User: A methionine flanked by aromatic rings marks the site on this target, an adenylyltransferase/cytidyltransferase family protein from Enterobacterales.

The target sequence is: MVEIVGYTSGIFDLFHKGHENYLQLCRQYCDYLIVGVDSDSRTKALKGEGRPIENASIRMKHVKEHCDLVFEKLYPSRIYFEMFKPAILFRSFDGGKPIIHSDLKTLFFPYTVGISTTIIISTGKITNSK

The starting design, an 81-residue minibinder, is: MSLREKEKIFAEYLKLMSEFGAKMERVVENTNDIESFRREAKKVRAEFGKPNFNSFADALVDHMEEESEKFVKRLKREGLV

Here is the predicted structure of the unmutated complex.
Amino acid sequence: MVEIVGYTSGIFDLFHKGHENYLQLCRQYCDYLIVGVDSDSRTKALKGEGRPIENASIRMKHVKEHCDLVFEKLYPSRIYFEMFKPAILFRSFDGGKPIIHSDLKTLFFPYTVGISTTIIISTGKITNSK
Amino acid sequence: MSLREKEKIFAEYLKLMSEFGAKMERVVENTNDIESFRREAKKVRAEFGKPNFNSFADALVDHMEEESEKFVKRLKREGLV
């Protein structure tokens, strides 16, 4: 029996329903979901001064309820791939296409999370029933 | 290996990653050139010679070396060194 380890990462500041829906969607495609939450220093470098609004400990507390392992991400994700060896990556996008530098299978979800039909079509395997 | 066994192992690795990363960040702070960085990084790396941790440790050292080189190149391009 093959257990699929999935990986995603993000800032998850001011955790809201969109974050929750995104993580729930990720869980549909793996057996064990690992989520990296950007450290306060990484968030500041990415978003600028005044961010994050909530420190990493608080942000991780919210994320922990929606995944199997949450960790504070101090370094780029590809460094953690050597440890976790995930079978699949999950990424979100906001209309711009992020650059992928990994050979790992990657699923992209729209930033308006909850459109499962669109994601199923993009993977080439579609079932609408159980 | 079961998912529960993987979870315990991942937690231990994350702790080691945090400890190794903190020591490597001090090497970056305490060295002024690539040769001294490499020398001190090798000492810290030897403290963490675990079979299951080696790939991460090597990747992190390479990452920090690359970031240090980019910073030095930027300073030279801007005429600050």

How do they meet?

Model: That methionine is the target's M83, on a helix with I79, Y80 and F84. Binder helix 1 lies across this patch and the strand residues Y32, I34 and L69, while helix 3 meets the target's Y75, P76, I79 and E82. All structures and binding changes here are computed, not measured in a laboratory.

User: What happens with S55Y and L60Y together?

Model: This variant is predicted to impair binding severely. In the start, binder S55 rests against target E82, and binder L60 against target Y75. With both tyrosines, the binder cannot be placed reliably. The rings may crowd helix 3 off the surface, but neither replacement can be blamed alone.

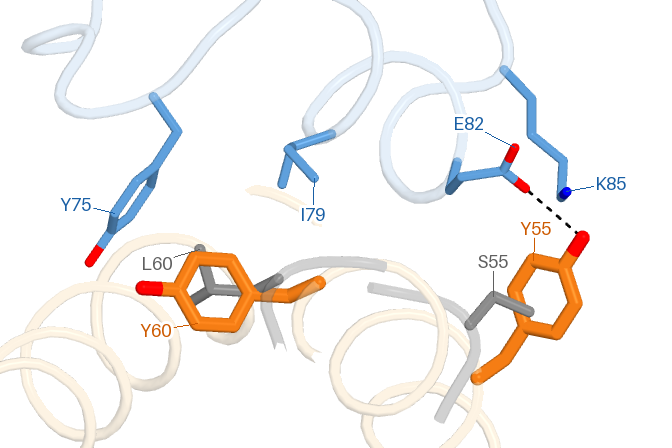
Binder S55Y and L60Y near target Y75, I79, E82 and K85, with old side chains gray, new ones orange and target residues blue. Only one of the repeated predictions is pictured each time, with dashes for its possible hydrogen bonds; the text goes by what most predictions agree on, which may be fewer bonds.

User: What about E7F with M17F?

Model: The pair is predicted to impair binding. Binder F7 keeps target Y32 and adds L69, while F17 adds Y75 and I79 to the methionine's partners, Y80 and M83. Binder E66 also gains a salt bridge to target R78. These added contacts do not explain the setback.

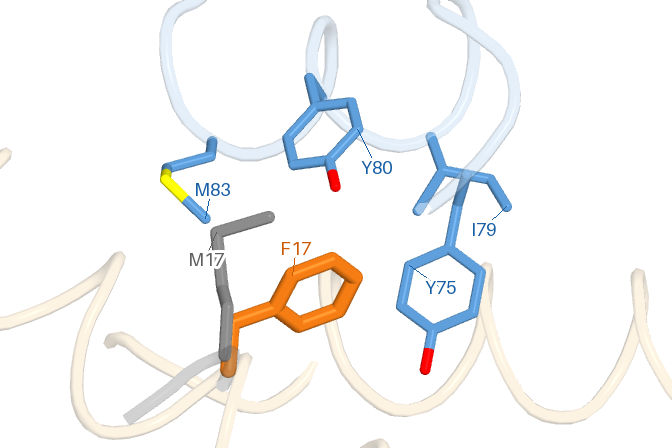
Binder M17F among target Y75, I79, Y80 and M83.

User: And E25S?

Model: Predicted binding is about the same. Binder E25, on helix 1, hydrogen bonds to target Y75, whereas the shorter serine finds no lasting partner. That bond seems dispensable here.

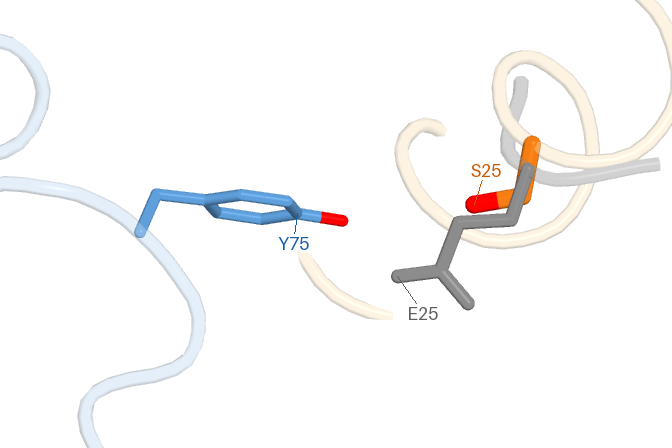
Binder E25S beside target Y75.

User: What does S55E do?

Model: It leaves predicted binding essentially unchanged. Where the serine touches target E82, the glutamate puts a negative charge beside that acid but also forms a salt bridge with target K85. Repulsion and attraction may cancel.

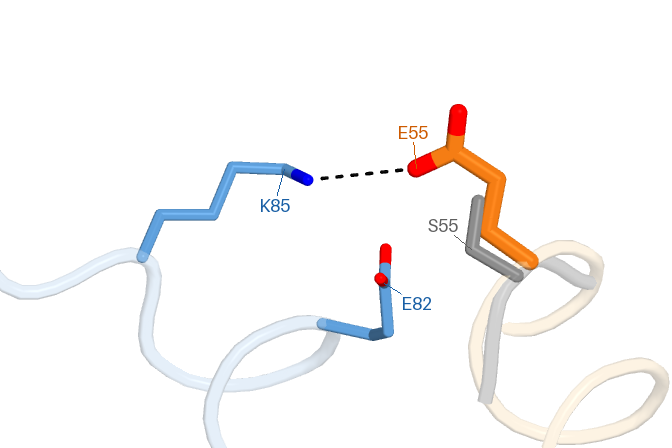
Binder S55E with target E82 and K85.

User: How about E7L with M17I?

Model: Little change in binding is predicted. Binder L7 meets target Y32 as the glutamate does, and I17 keeps the methionine's contacts with target Y80 and M83. Binder F56 additionally reaches Y80, but much the same surface is covered.

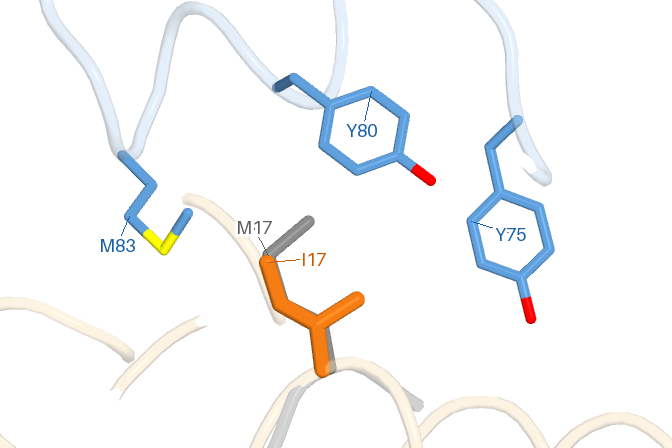
Binder M17I near target Y75, Y80 and M83.

User: What comes of A59W?

Model: It is predicted to impair binding greatly. Binder A59, on helix 3, only grazes target I79 and E82, and the tryptophan variant has no dependable bound arrangement. The alanine probably faces a gap too narrow for so large a ring system.

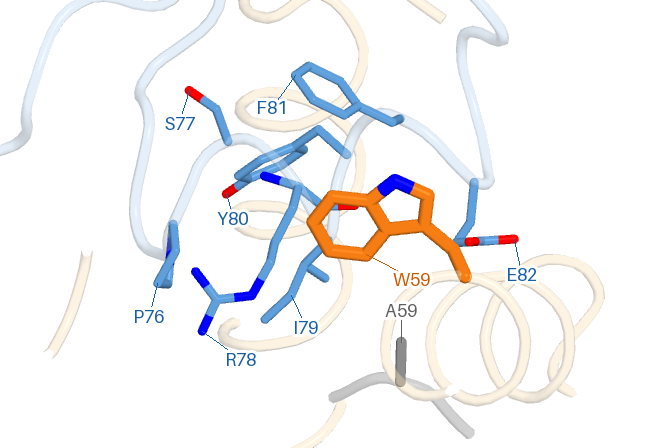
Binder A59W laid onto the earlier design's pose, beside target residues P76 through E82.

User: And M17L with F56T?

Model: Together they are predicted to improve binding greatly. Binder L17 keeps target Y80 and M83 and also reaches Y75 and I79. Binder position 56 trades phenylalanine's contact with I79 for a threonine that sits against M83 and hydrogen bonds to its backbone. Binder A59 now settles onto I79.

Leucine may fit the hydrophobic patch well, and losing a bulky ring may let helix 3 sit closer, but no variant separates the two. Both are carried forward in the best design so far.

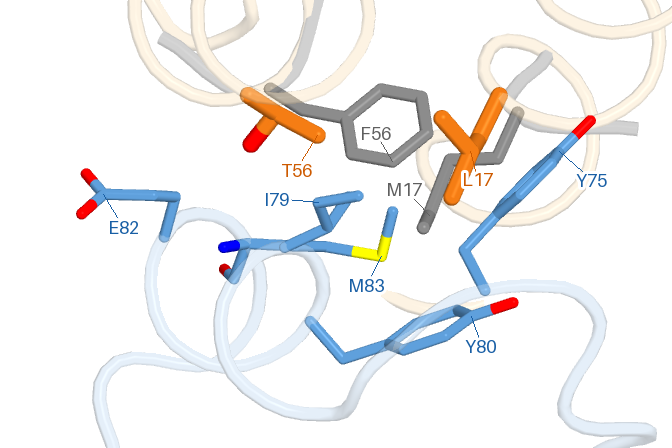
Binder M17L and F56T with target Y75, I79, Y80, E82 and M83.

User: On that design, what does Y13F do?

Model: Binding is predicted to stay about level. Without its hydroxyl, the binder's ring keeps target M83 and adds Y80. Binder I9 and F10 gain contact with M83, and binder K6 pairs with target E3. However, binder L14 and L17 lose M83, and T56 loses its hydrogen bond, so gains and losses may balance. Y13 stays.

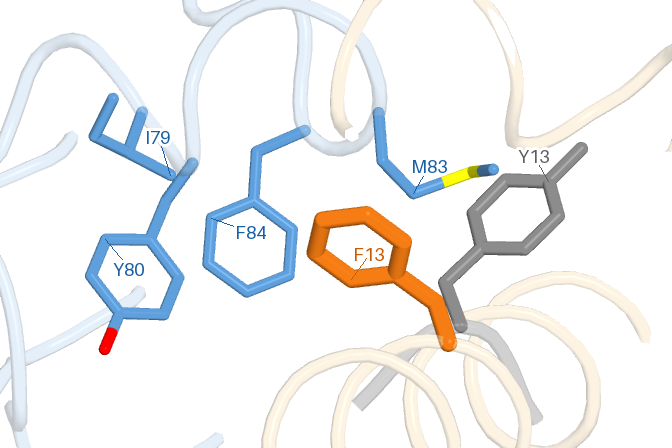
Binder Y13F near target I79, Y80, M83 and F84.

User: What about F71K in the binder?

Model: This replacement is predicted to improve binding. Neither side chain at this helix 3 position touches the target consistently, so contacts offer no explanation. Lysine might suit the binder's own helix or surface better, though that is conjecture. K71 joins the best design so far.

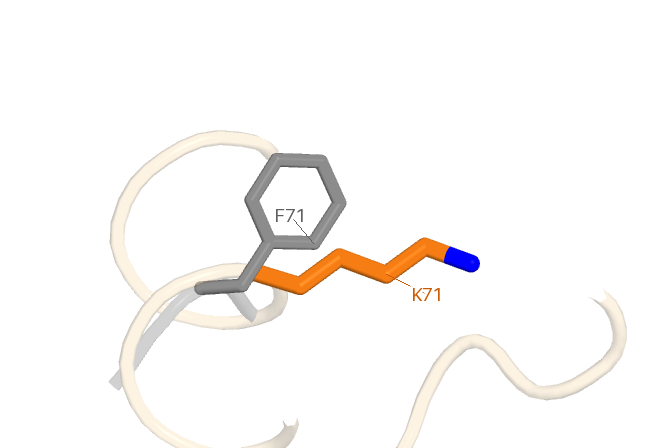
Binder F71K, with no target residue close enough to be drawn.

User: How does F10W fare?

Model: It is predicted to improve binding, and it is carried forward. Binder F10, on helix 1, lies against target I34, L69 and F84. Tryptophan gives up L69, keeps the others and adds V5, Y32 and M83, along with a hydrogen bond to the M83 backbone. Its broader ring appears to bridge the target's strands and helix, and it has an NH donor that phenylalanine lacks.

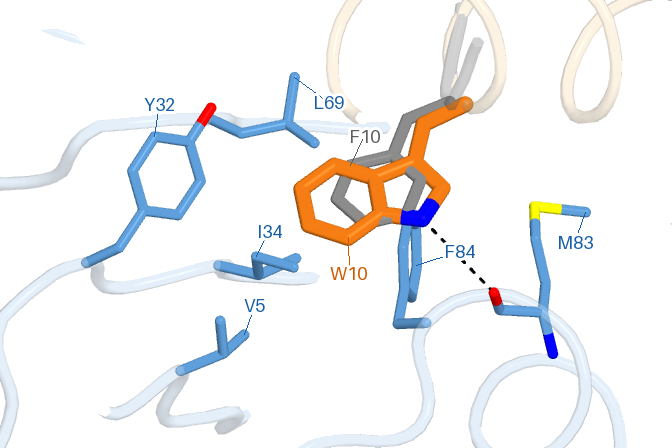
Binder F10W among target V5, Y32, I34, L69, M83 and F84.

User: And S18M?

Model: No real shift in binding is predicted. Binder S18, on helix 1, just brushes L74 in a target loop. Methionine makes fuller contact with it, apparently to little benefit, so the serine stays.

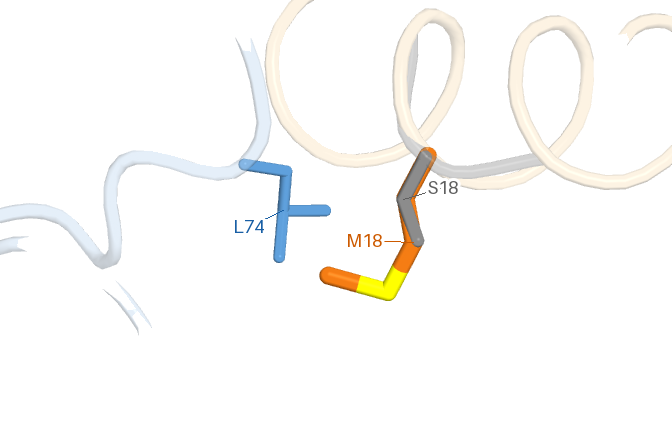
Binder S18M beside target L74.

User: What happens with L60E?

Model: This variant is predicted to impair binding sharply. Binder L60 lies against target Y75 and I79, while glutamate keeps only Y75. The binder shifts, its E25 loses both its hydrogen bond and its packing with Y75, and its T56 loses the bond to the M83 backbone. A charge is probably costly to bury on this hydrophobic surface.

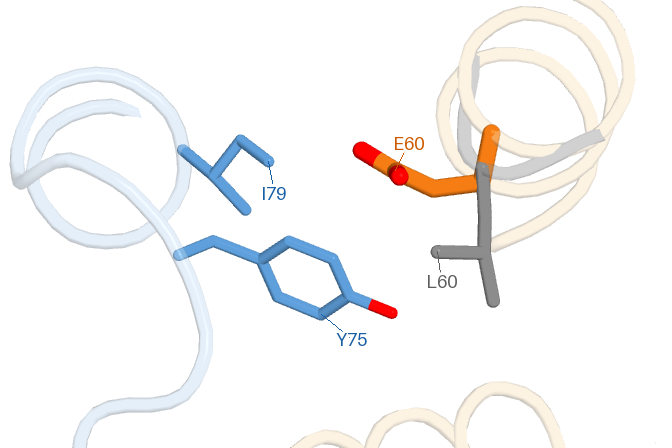
Binder L60E near target Y75 and I79, with the old binder laid onto the new pose.

User: What about S55G?

Model: Predicted binding hardly moves. Glycine retains only a trace of the serine's contact with target E82. Since glutamate is also tolerated here, the serine side chain seems to contribute little. The replacement is not kept.

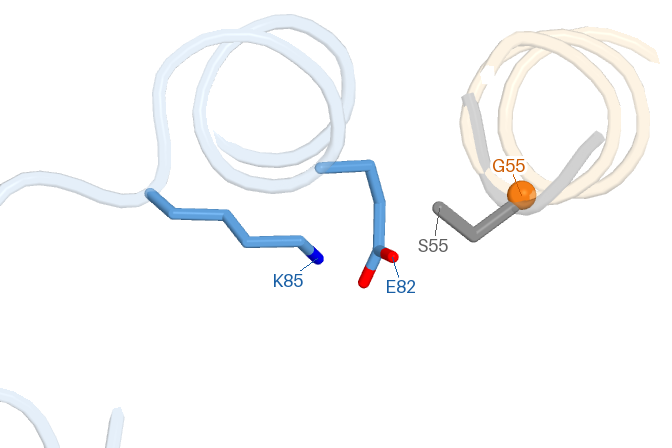
Binder S55G near target E82 and K85.

User: How do F53M and E66D do together?

Model: They make little difference to predicted binding. Binder position 53 only skims target M83 with either side chain, and the shorter D66 preserves the salt bridge to target R78. Binder W10 loses its hydrogen bond to the M83 backbone, which suggests that its packing may matter more than that bond. Neither replacement is kept.

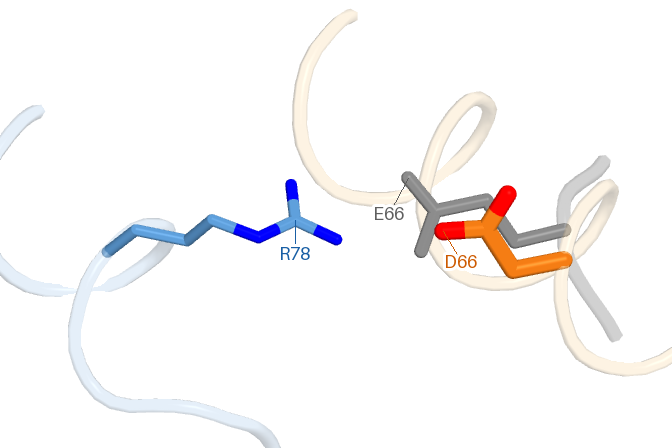
Binder E66D beside target R78.

User: And W10I with E66P?

Model: The combination is predicted to impair binding. Of the tryptophan's target partners, isoleucine retains only F84, and proline loses the salt bridge to target R78. Binder L3 and R4 make new contacts around target E3, V5 and Y32, while binder E25 no longer rests on Y75, nor T56 on M83. Reduced coverage, the missing charge or proline's tendency to disrupt helices could each be responsible.

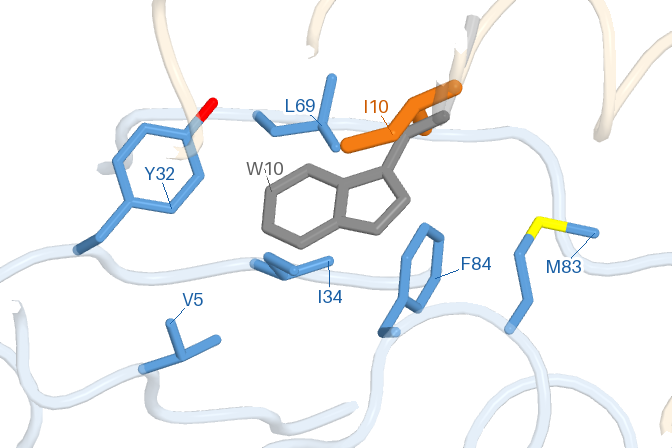
Binder W10I among target V5, Y32, I34, L69, M83 and F84.

User: What does L60I do?

Model: It is predicted to impair binding severely. Isoleucine keeps the leucine's contact with target I79 but loses Y75, which binder H63 now touches. Binder L17 also loses I79 and M83, and T56 loses its hydrogen bond to the target backbone. The two side chains are alike in size and hydrophobicity, so shape is the likely cause: isoleucine branches nearer the backbone and may seat the helix differently.

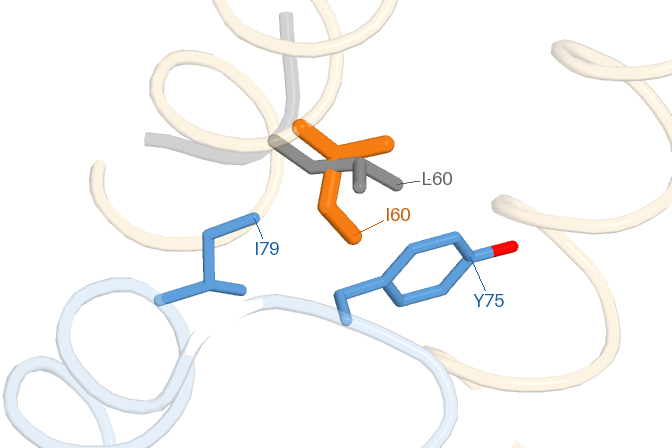
Binder L60I with target Y75 and I79.

User: How about S18Y?

Model: Binding is expected to remain much the same. Tyrosine leans on target L74, which the serine scarcely reaches. As with methionine, covering that loop residue seems to add little.

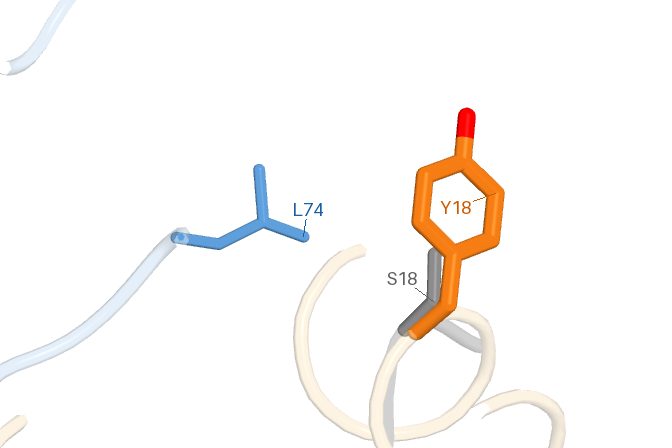
Binder S18Y beside target L74.

User: Which design is best overall?

Model: The one carrying M17L, F56T, F71K and F10W, which together are predicted to improve binding greatly over the start. Its interface is modelled with confidence.

Its sequence is: MSLREKEKIWAEYLKLLSEFGAKMERVVENTNDIESFRREAKKVRAEFGKPNFNSTADALVDHMEEESEKKVKRLKREGLV

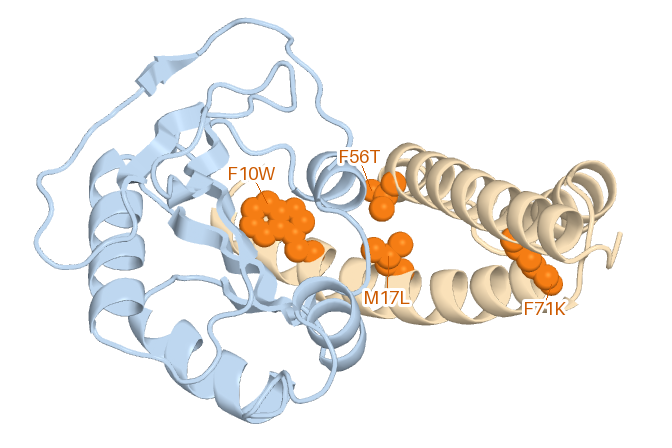
The whole final complex, with the target pale blue, the binder pale orange and the side chains that differ from the start as orange spheres.

User: What does this target want from a binder?

Model: The predictions favor closely fitted hydrophobic cover over the target's Y75, I79, Y80, M83 and F84, extending onto the neighboring strands. On binder helix 1, they favor tryptophan at position 10, spanning from target V5, Y32 and I34 to M83 and F84, with binder Y13 and L14 alongside. Leucine at 17 is favored in combination with threonine at 56, a small side chain able to hydrogen bond to the target's M83 backbone. On helix 3, position 60 calls for leucine against target Y75 and I79. Away from the interface, lysine is preferred to phenylalanine at binder position 71.

Binder positions 18, 25 and 55 look more forgiving, and either acid at 66 can pair with target R78. The predictions argue against glutamate or isoleucine at 60 and tryptophan at 59. They also disfavor, as pairs, tyrosines at 55 and 60, phenylalanines at 7 and 17, and isoleucine at 10 with proline at 66. Overall, they reward a matching shape on the central patch more reliably than added bulk or extra contacts.